The target is group 1 truncated hemoglobin from bacteria.

Target sequence: MAETSLYYKLGGQKAIKAVVEEFYRRMLEDELVNELFKGIDMNRLKAHQTAFLSYALGGPVEYDGRTLREGHKGLNITSEQYERMIRIMNDTLKTFNVSTDDRIKIESFLRSVKPFVVGH

Starting nanobody, numbered sequentially rather than by an antibody scheme: QVQLVESGGGMVQPGGSLRLSCAASGFTLSSKIMSWVRRAPGKGPEWVSTIWPFSGSTSYADSVKGRFTISRDNAKNTLYLQMNSLKPEDTALYYCATGVSPDNFEAEHWGQGTQVTVSS

Predicted starting complex, target first:
């Protein structure tokens, strides 16, 4: 791969971890989605999501896609809740000065993740 | 308007090869999870292969692993499925789709499908 991945463009693992920390801080304050985290080990979840996002954005991290489905099994995330989560992520990335073009790419990716996460 | 158009299907003898194409318009193909799904006569959908955005990491159903290769050409905004060592059980209508998971066939977008027939 000759091009710099979005992972490195954003600032690598340290930046991704900071984004994930702020993302979940906002998620826990949001009345539509905070119920999803009742009884959840938030440190474990954030570590998992840092690895996932690092891998997805092209970082030097191994990640098993099957773990994404298994990690969300039984959470009953609704489409409305998932769309709110996408909005919160976009707002979070904005506070880290992530460009509009890069936020559009990340949003497009997250919409394609939706079938792995939203229960039916 | 998002559009996915498959091509490259046809009739081939067992052991033969085909390359399917999926031309995408209305979005950047490399920013989404992209999948091939097939539907054999009288059967439900079967996930075939997935390519992840950015990193380009790939995964395959056990039934096609080692024989099929998913790839993309970002400059042409086109997804491919190279199918080698074809068997009669590979006969199906092949679709490209965005955001399909093996457990959930509700996709963001679907193509129209291209027929692959493997018979002597």
């Amino acid at each position: 791969m000759a091009e710099t991945s979005l992972y490195y463009k954003l600032g690598g693992q340290k930046a991704i971890k900071a984004v994930v920390e702020e993302f979940y801080r906002r998620m826990l304050e949001d009345e539509l989605v905070n119920e999803l985290f009742k009884g959840i080990d938030m440190n474990r979840l954030k570590a998992h999501q840092t690895a996932f996002l690092s891998y997805a954005l092209g970082g030097p991290v191994e990640y098993d896609g099957r773990t994404l489905r298994e990690g969300h099994k039984g959470l009953n995330i609704t489409s409305e809740q998932y769309e709110r989560m996408i909005r919160i992520m976009n707002d979070t990335l904005k506070t880290f000065n992530v460009s509009t073009d890069d936020r559009i790419k990340i949003e497009s990716f997250l919409r394609s993740v939706k079938p792995f996460v939203v229960g039916h | 308007q998002v559009q996915l158009v498959e091509s490259g299907g046809g009739m081939v003898q067992p052991g033969g090869s085909l390359r399917l194409s999926c031309a995408a318009s209305g979005f950047t193909l490399s920013s989404k999870i992209m999948s091939w799904v097939r539907r054999a006569p009288g059967k439900g959908p079967e996930w075939v292969s997935t390519i992840w955005p950015f990193s380009g990491s790939t995964s395959y159903a056990d039934s096609v692993k080692g024989r099929f290769t998913i790839s993309r050409d970002n400059a042409k905004n086109t997804l491919y499925l190279q199918m080698n060592s074809l068997k009669p059980e590979d006969t199906a209508l092949y679709y490209c789709a965005t955001g399909v998971s093996p457990d959930n066939f509700e996709a963001e977008h679907w193509g129209q499908g291209t027929q692959v027939t493997v018979s002597s």

All structures and binding outcomes here are computed predictions, not experimental measurements.

## Design 1: Binder Phe54

Changing phenylalanine 54 to valine lowers the binder's predicted affinity relative to the starting design, which remains the running best. Phe54, in the CDR2 loop, rests against target Leu6, Ala56, Leu57, Lys105 and Phe109. The variant cannot be placed reliably on the target, but valine is probably too short to span this largely nonpolar patch.

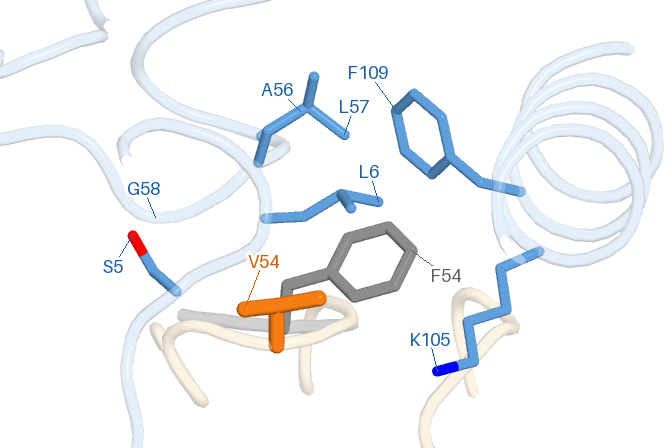
Phenylalanine 54 to valine, overlaid on the earlier pose, with the old side chain gray, the new one orange and target residues, including Leu6, Leu57 and Phe109, blue. Only one of the repeated predictions is pictured each time, with dashes for its possible hydrogen bonds; the description keeps to bonds found in a majority of the models.

## Design 2: Binder Ser55

If serine 55 is changed to methionine, binding is expected to weaken, so the edit is dropped. This CDR2 serine only grazes target Tyr55, Ala56 and Gly58, and the variant's pose is uncertain. Such light contacts do not explain the loss, although a long side chain may lack room here.

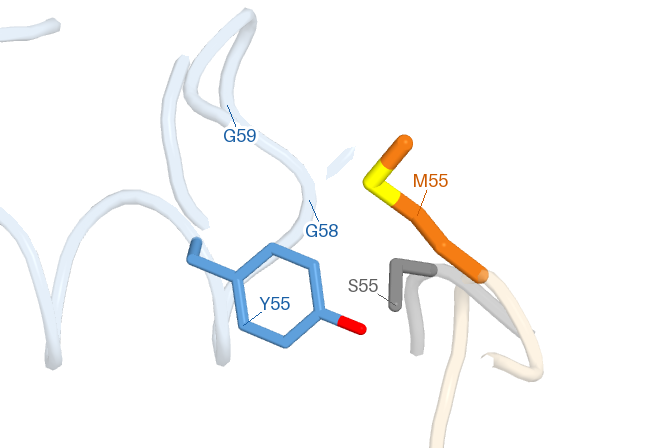
Serine 55 to methionine, beside target Tyr55, Gly58 and Gly59.

## Design 3: Binder Pro53

Proline 53 to phenylalanine is predicted to weaken binding and is not kept. Pro53 lies against target Phe109, whereas the variant has no dependable placement. Proline restricts the backbone, so it may hold CDR2 in a shape that presents the aromatic residues on either side of it.

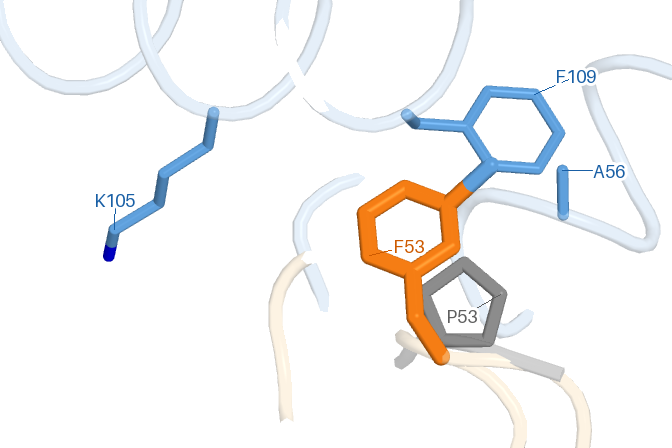
Proline 53 to phenylalanine, near target Ala56, Lys105 and Phe109.

## Design 4: Binder Ile33

The isoleucine 33 to aspartate variant has lower predicted affinity and is set aside. Ile33, in CDR1, nestles among target Phe109, Ser112, Val113 and Phe116, and its backbone hydrogen-bonds to Ser112. No convincing complex emerges with aspartate. A likely reason is the cost of taking a charged group out of water and pressing it against mostly hydrophobic side chains.

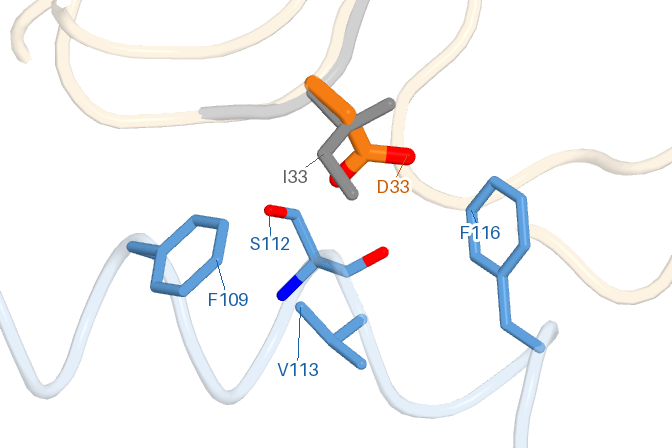
Isoleucine 33 to aspartate, overlaid on the earlier pose with target Phe109, Ser112, Val113 and Phe116.

## Design 5: Binder Phe54 and Pro102

If phenylalanine 54 to isoleucine and proline 102 to phenylalanine are introduced together, modelled binding weakens, and neither is kept. Pro102, in CDR3, has no consistent target partner, while Phe54 covers the patch around target Leu6 and Leu57. Losing that ring would fit the valine result, but the new pose is unreliable and the two effects cannot be separated.

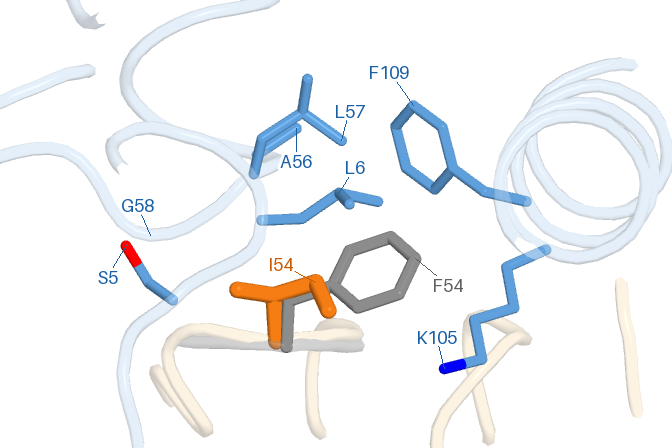
Phenylalanine 54 to isoleucine, overlaid on the earlier pose near target Leu6, Leu57 and Phe109.

## Design 6: Binder Trp52

Tryptophan 52 to isoleucine is predicted to weaken binding, leaving the running best unchanged. This CDR2 tryptophan meets an aromatic cluster formed by the target's Phe52, Tyr55 and Phe109. Isoleucine's contacts cannot be assigned with confidence. Since it is also hydrophobic, the loss suggests that the reach or flat face of a ring matters here.

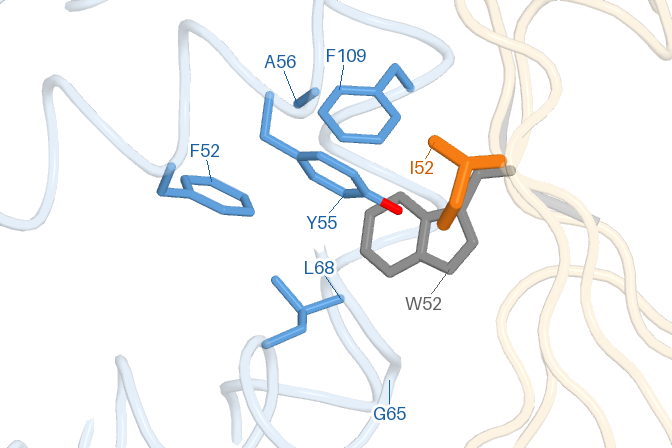
Tryptophan 52 to isoleucine, facing target Phe52, Tyr55 and Phe109.

## Design 7: Binder Ser101 and Asn104

The variant combining serine 101 to threonine with asparagine 104 to serine has lower computed affinity and is discarded. In CDR3, Ser101 leans on target Phe116, while Asn104 hydrogen-bonds to target His120 and the backbone of Pro115. A shorter residue at 104 might miss those partners, or threonine's methyl group might crowd position 101. Without a trustworthy pose, neither edit can be singled out.

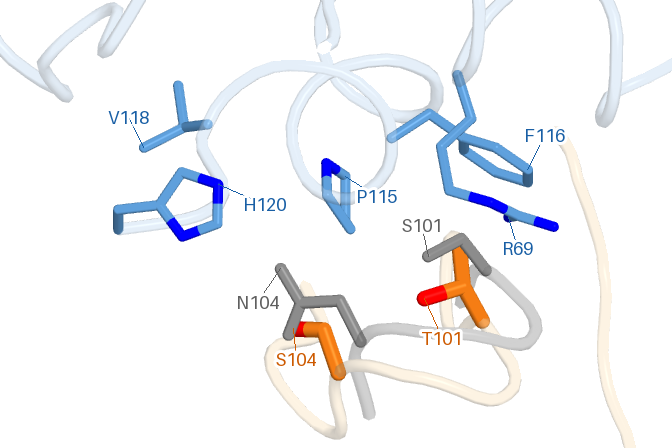
Serine 101 to threonine and asparagine 104 to serine, near target Pro115, Phe116 and His120.

## Design 8: Binder Ile33

If isoleucine 33 is changed to glycine, binding is expected to weaken, so isoleucine stays. The model finds no clear fit for this variant. Glycine adds no charge but removes the side chain that meets target Phe109, Val113 and Phe116. Taken with the aspartate result, this suggests that the position needs some nonpolar bulk.

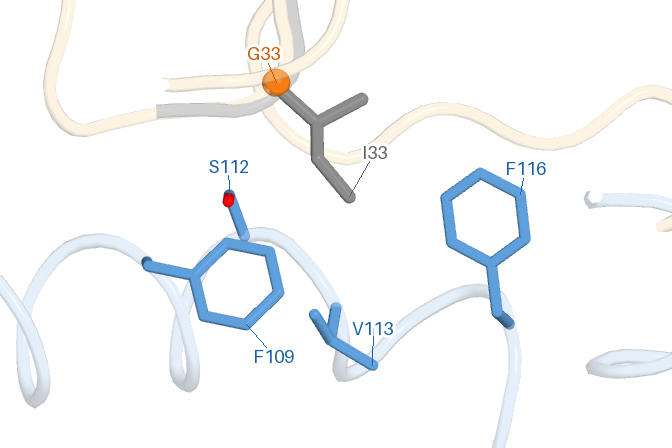
Isoleucine 33 to glycine, overlaid on the earlier pose with target Phe109, Val113 and Phe116.

## Design 9: Binder Gly99

Glycine 99 to serine is predicted to weaken binding and is dropped. Gly99, in CDR3, only brushes target Ser112 and Pro115, and the variant's placement is unresolved. The contacts give no clear cause, though glycine can allow tight spacing or backbone angles that other residues resist.

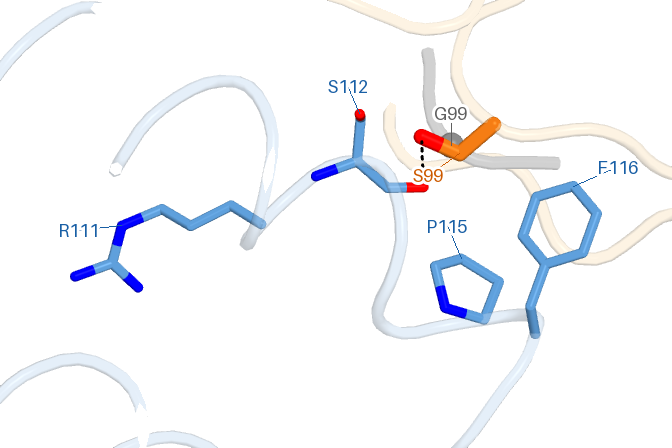
Glycine 99 to serine, near target Ser112, Pro115 and Phe116.

## Design 10: Binder Ser57

The serine 57 to threonine variant has about the same predicted affinity, so the running best keeps serine. Both residues sit against target Tyr55 from CDR2, but only serine hydrogen-bonds to it. Elsewhere, binder Asp103 gains packing against target Arg69, and binder Asn104 loses its hydrogen bond to target His120. These changes may be minor, or they may offset one another.

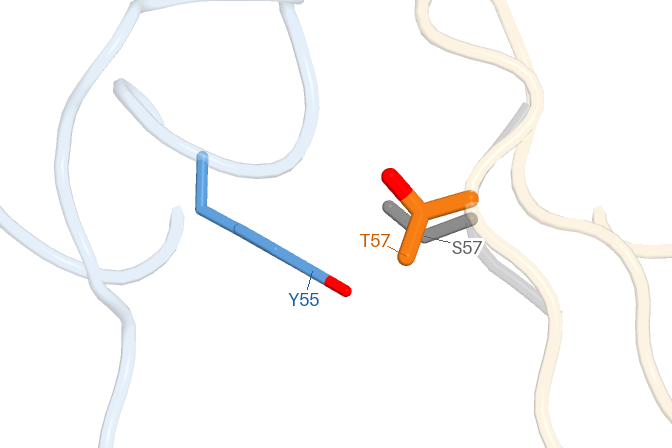
Serine 57 to threonine, beside target Tyr55.

## Design 11: Binder Ile33 and Glu106

If isoleucine 33 to glycine is paired with glutamate 106 to aspartate, computed binding weakens, and both edits are left behind. Glu106, in CDR3, only skims target Pro115 and His120, and the variant yields no reliable complex. Glycine 33 is already unfavorable alone and could account for the result, leaving the effect of the shorter acid unknown.

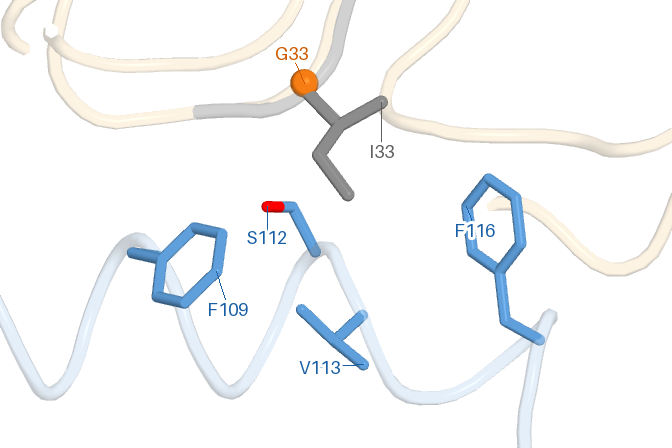
Isoleucine 33 to glycine, superimposed on the earlier pose beside target Phe109, Ser112, Val113 and Phe116.

## Design 12: Binder Asp103 and Asn104

Aspartate 103 to tyrosine together with asparagine 104 to leucine is predicted to weaken binding, so the starting design remains the running best. Tyrosine cannot reproduce Asp103's salt bridge with target Arg69, and leucine lacks an amide for hydrogen bonding near target Pro115 and His120. Either loss could matter, although the new contacts are uncertain.

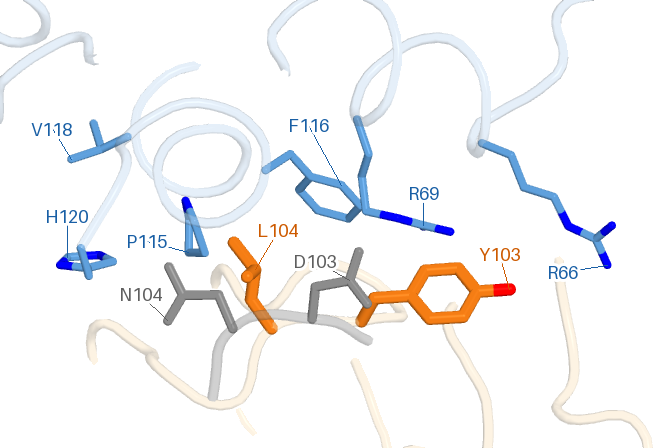
Aspartate 103 to tyrosine and asparagine 104 to leucine, overlaid on the earlier pose near target Arg69, Pro115 and His120.

## Design 13: Binder Pro102

The proline 102 to glutamate variant has much higher predicted affinity and becomes the running best. Proline makes no lasting contact, and glutamate only just reaches target Arg66, so direct contacts do not explain so large a gain. A negative charge may suit the basic surface around target Arg66, Arg69 and Lys73, or removing proline may let CDR3 settle differently.

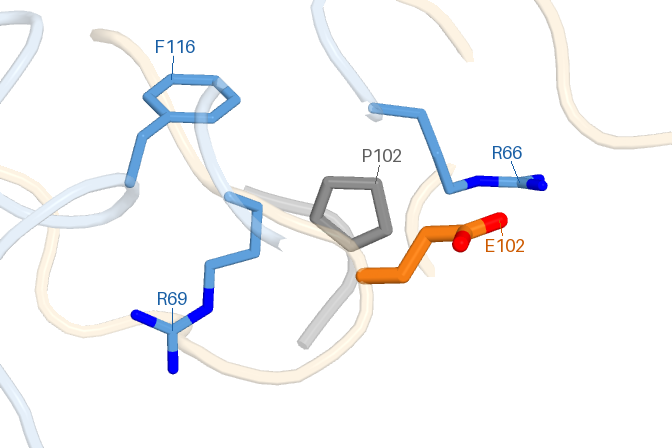
Proline 102 to glutamate, near target Arg66, Arg69 and Phe116.

## Design 14: Binder Lys32

If lysine 32 is changed to tyrosine in the new running best, binding is expected to weaken sharply, so lysine stays. Lys32, in CDR1, lies along target Ser108 and Ser112 and hydrogen-bonds to both the backbone and side chain of Ser108. Tyrosine keeps the packing but loses those bonds, and binder Ser31 also loses its bond to Ser108. Packing alone appears insufficient on this polar stretch of helix.

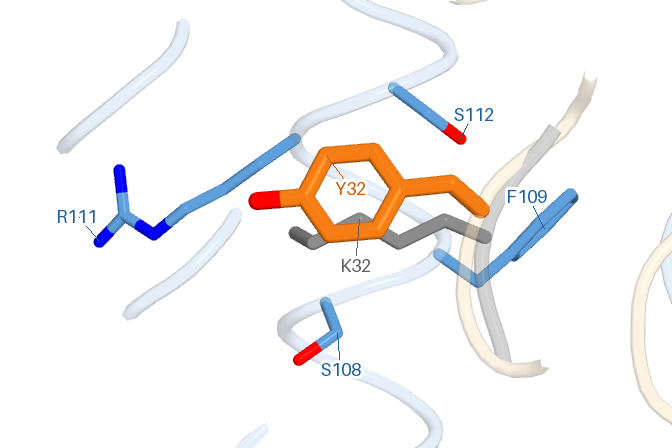
Lysine 32 to tyrosine, beside target Ser108, Arg111 and Ser112.

## Design 15: Binder Asp103

Aspartate 103 to asparagine is predicted to weaken binding greatly and is not kept. In the running best, Asp103 forms salt bridges with target Arg69 and Lys73, whereas asparagine makes only glancing contact with Arg69. Because the two side chains are nearly the same size, the comparison points to negative charge as the useful feature.

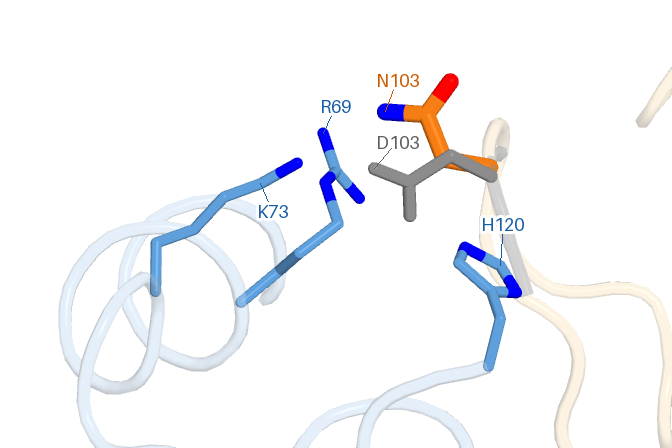
Aspartate 103 to asparagine, near target Arg69, Lys73 and His120.

## Design 16: Binder Ile33 and Trp52

The variant combining isoleucine 33 to valine with tryptophan 52 to phenylalanine has higher predicted affinity, and both edits join Glu102 in the running best. Val33 gives up target Val113 but retains Phe109, Ser112 and Phe116, along with the backbone hydrogen bond to Ser112. The smaller ring at binder position 52 keeps target Tyr55 and Phe109, trading target Phe52 and Ala56 for Gly65. Binder Asn104 also loses its bond to the backbone of target Pro115.

Unlike the earlier edits at these positions, these preserve a branched nonpolar residue at 33 and an aromatic one at 52. The smaller pair may fit more comfortably around target Phe109, but neither edit can be credited alone.

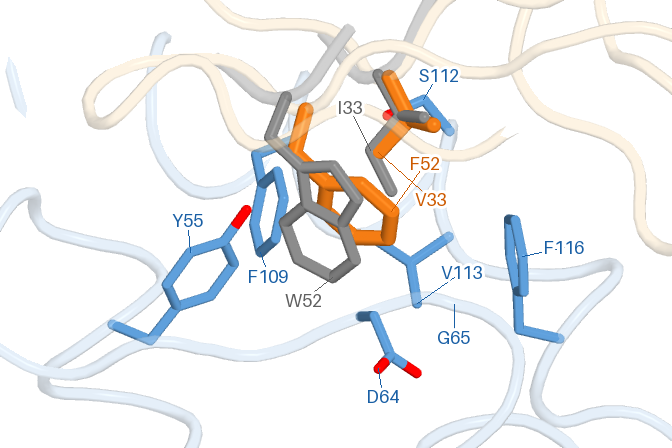
Isoleucine 33 to valine and tryptophan 52 to phenylalanine, with target Tyr55, Gly65, Phe109, Ser112 and Phe116.

## Design 17: Binder Asn104

If asparagine 104 is changed to leucine on its own, modelled binding weakens markedly, and the edit is dropped. In the running best, Asn104 rests on target Pro115 and hydrogen-bonds to the backbone of target Val118. The leucine variant cannot be positioned with confidence. Its side chain is similar in length but nonpolar, suggesting that this end of the target favors a polar partner.

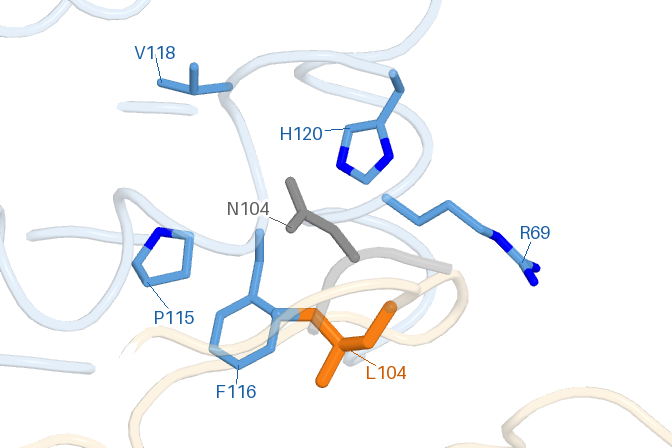
Asparagine 104 to leucine, near target Pro115, Val118 and His120.

## Design 18: Binder Ser31

Serine 31 to tyrosine is predicted to strengthen binding and is carried forward. Both residues, in CDR1, contact target Lys105 and make a backbone-to-backbone hydrogen bond with target Phe109. Tyrosine replaces serine's hydrogen bond to target Ser108 with packing against that residue. Its broad ring plausibly covers enough helix surface to outweigh the lost bond.

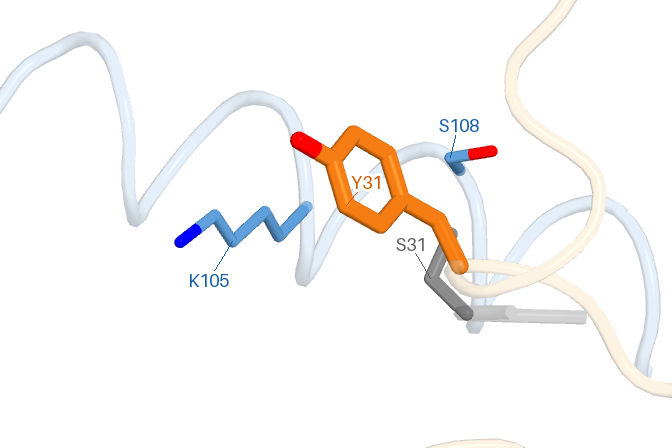
Serine 31 to tyrosine, beside target Lys105 and Ser108.

## What the predictions favor

The best design overall carries serine 31 to tyrosine, isoleucine 33 to valine, tryptophan 52 to phenylalanine and proline 102 to glutamate. Its interface is modelled with confidence, and its predicted binding is far better than that of the starting design.

Final sequence: QVQLVESGGGMVQPGGSLRLSCAASGFTLSYKVMSWVRRAPGKGPEWVSTIFPFSGSTSYADSVKGRFTISRDNAKNTLYLQMNSLKPEDTALYYCATGVSEDNFEAEHWGQGTQVTVSS

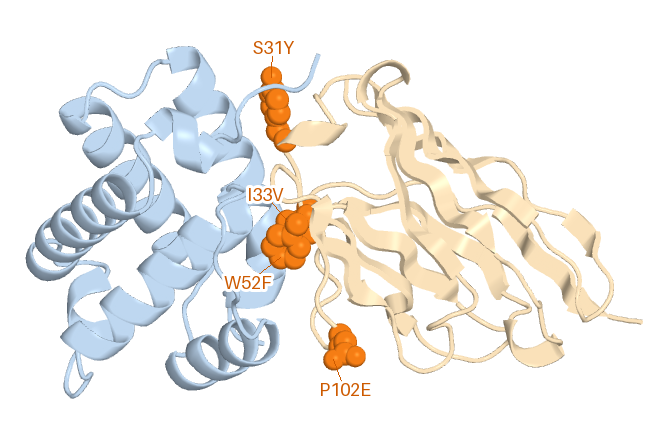
The final complex, with the target pale blue, the binder pale orange and the side chains that differ from the start as orange spheres.

The predictions favor a hydrophobic core around target Phe109, built from a branched nonpolar residue at binder position 33, aromatic rings at 52 and 54, and proline between them. In the final model, binder Phe52 meets the target's Phe52 and Phe109. Beside this core, binder Tyr31 supplies packing and Lys32 supplies hydrogen bonds to target Ser108, while position 57 accepts serine or threonine against target Tyr55.

In CDR3, the predictions favor acidic residues at 102 and 103 and asparagine at 104. The exact contacts are less certain than these preferences: in the final model neither acid has a steady partner, and Asn104 rests against target Pro115 and His120 without a hydrogen bond.

The edits to avoid, by these predictions, are those that strip or charge the side chain at binder position 33, swap the rings at 52 or 54 for aliphatic groups, or enlarge Pro53, Ser55 or Gly99. The steepest predicted losses in binding come from tyrosine at 32, a neutral amide at 103 and leucine at 104.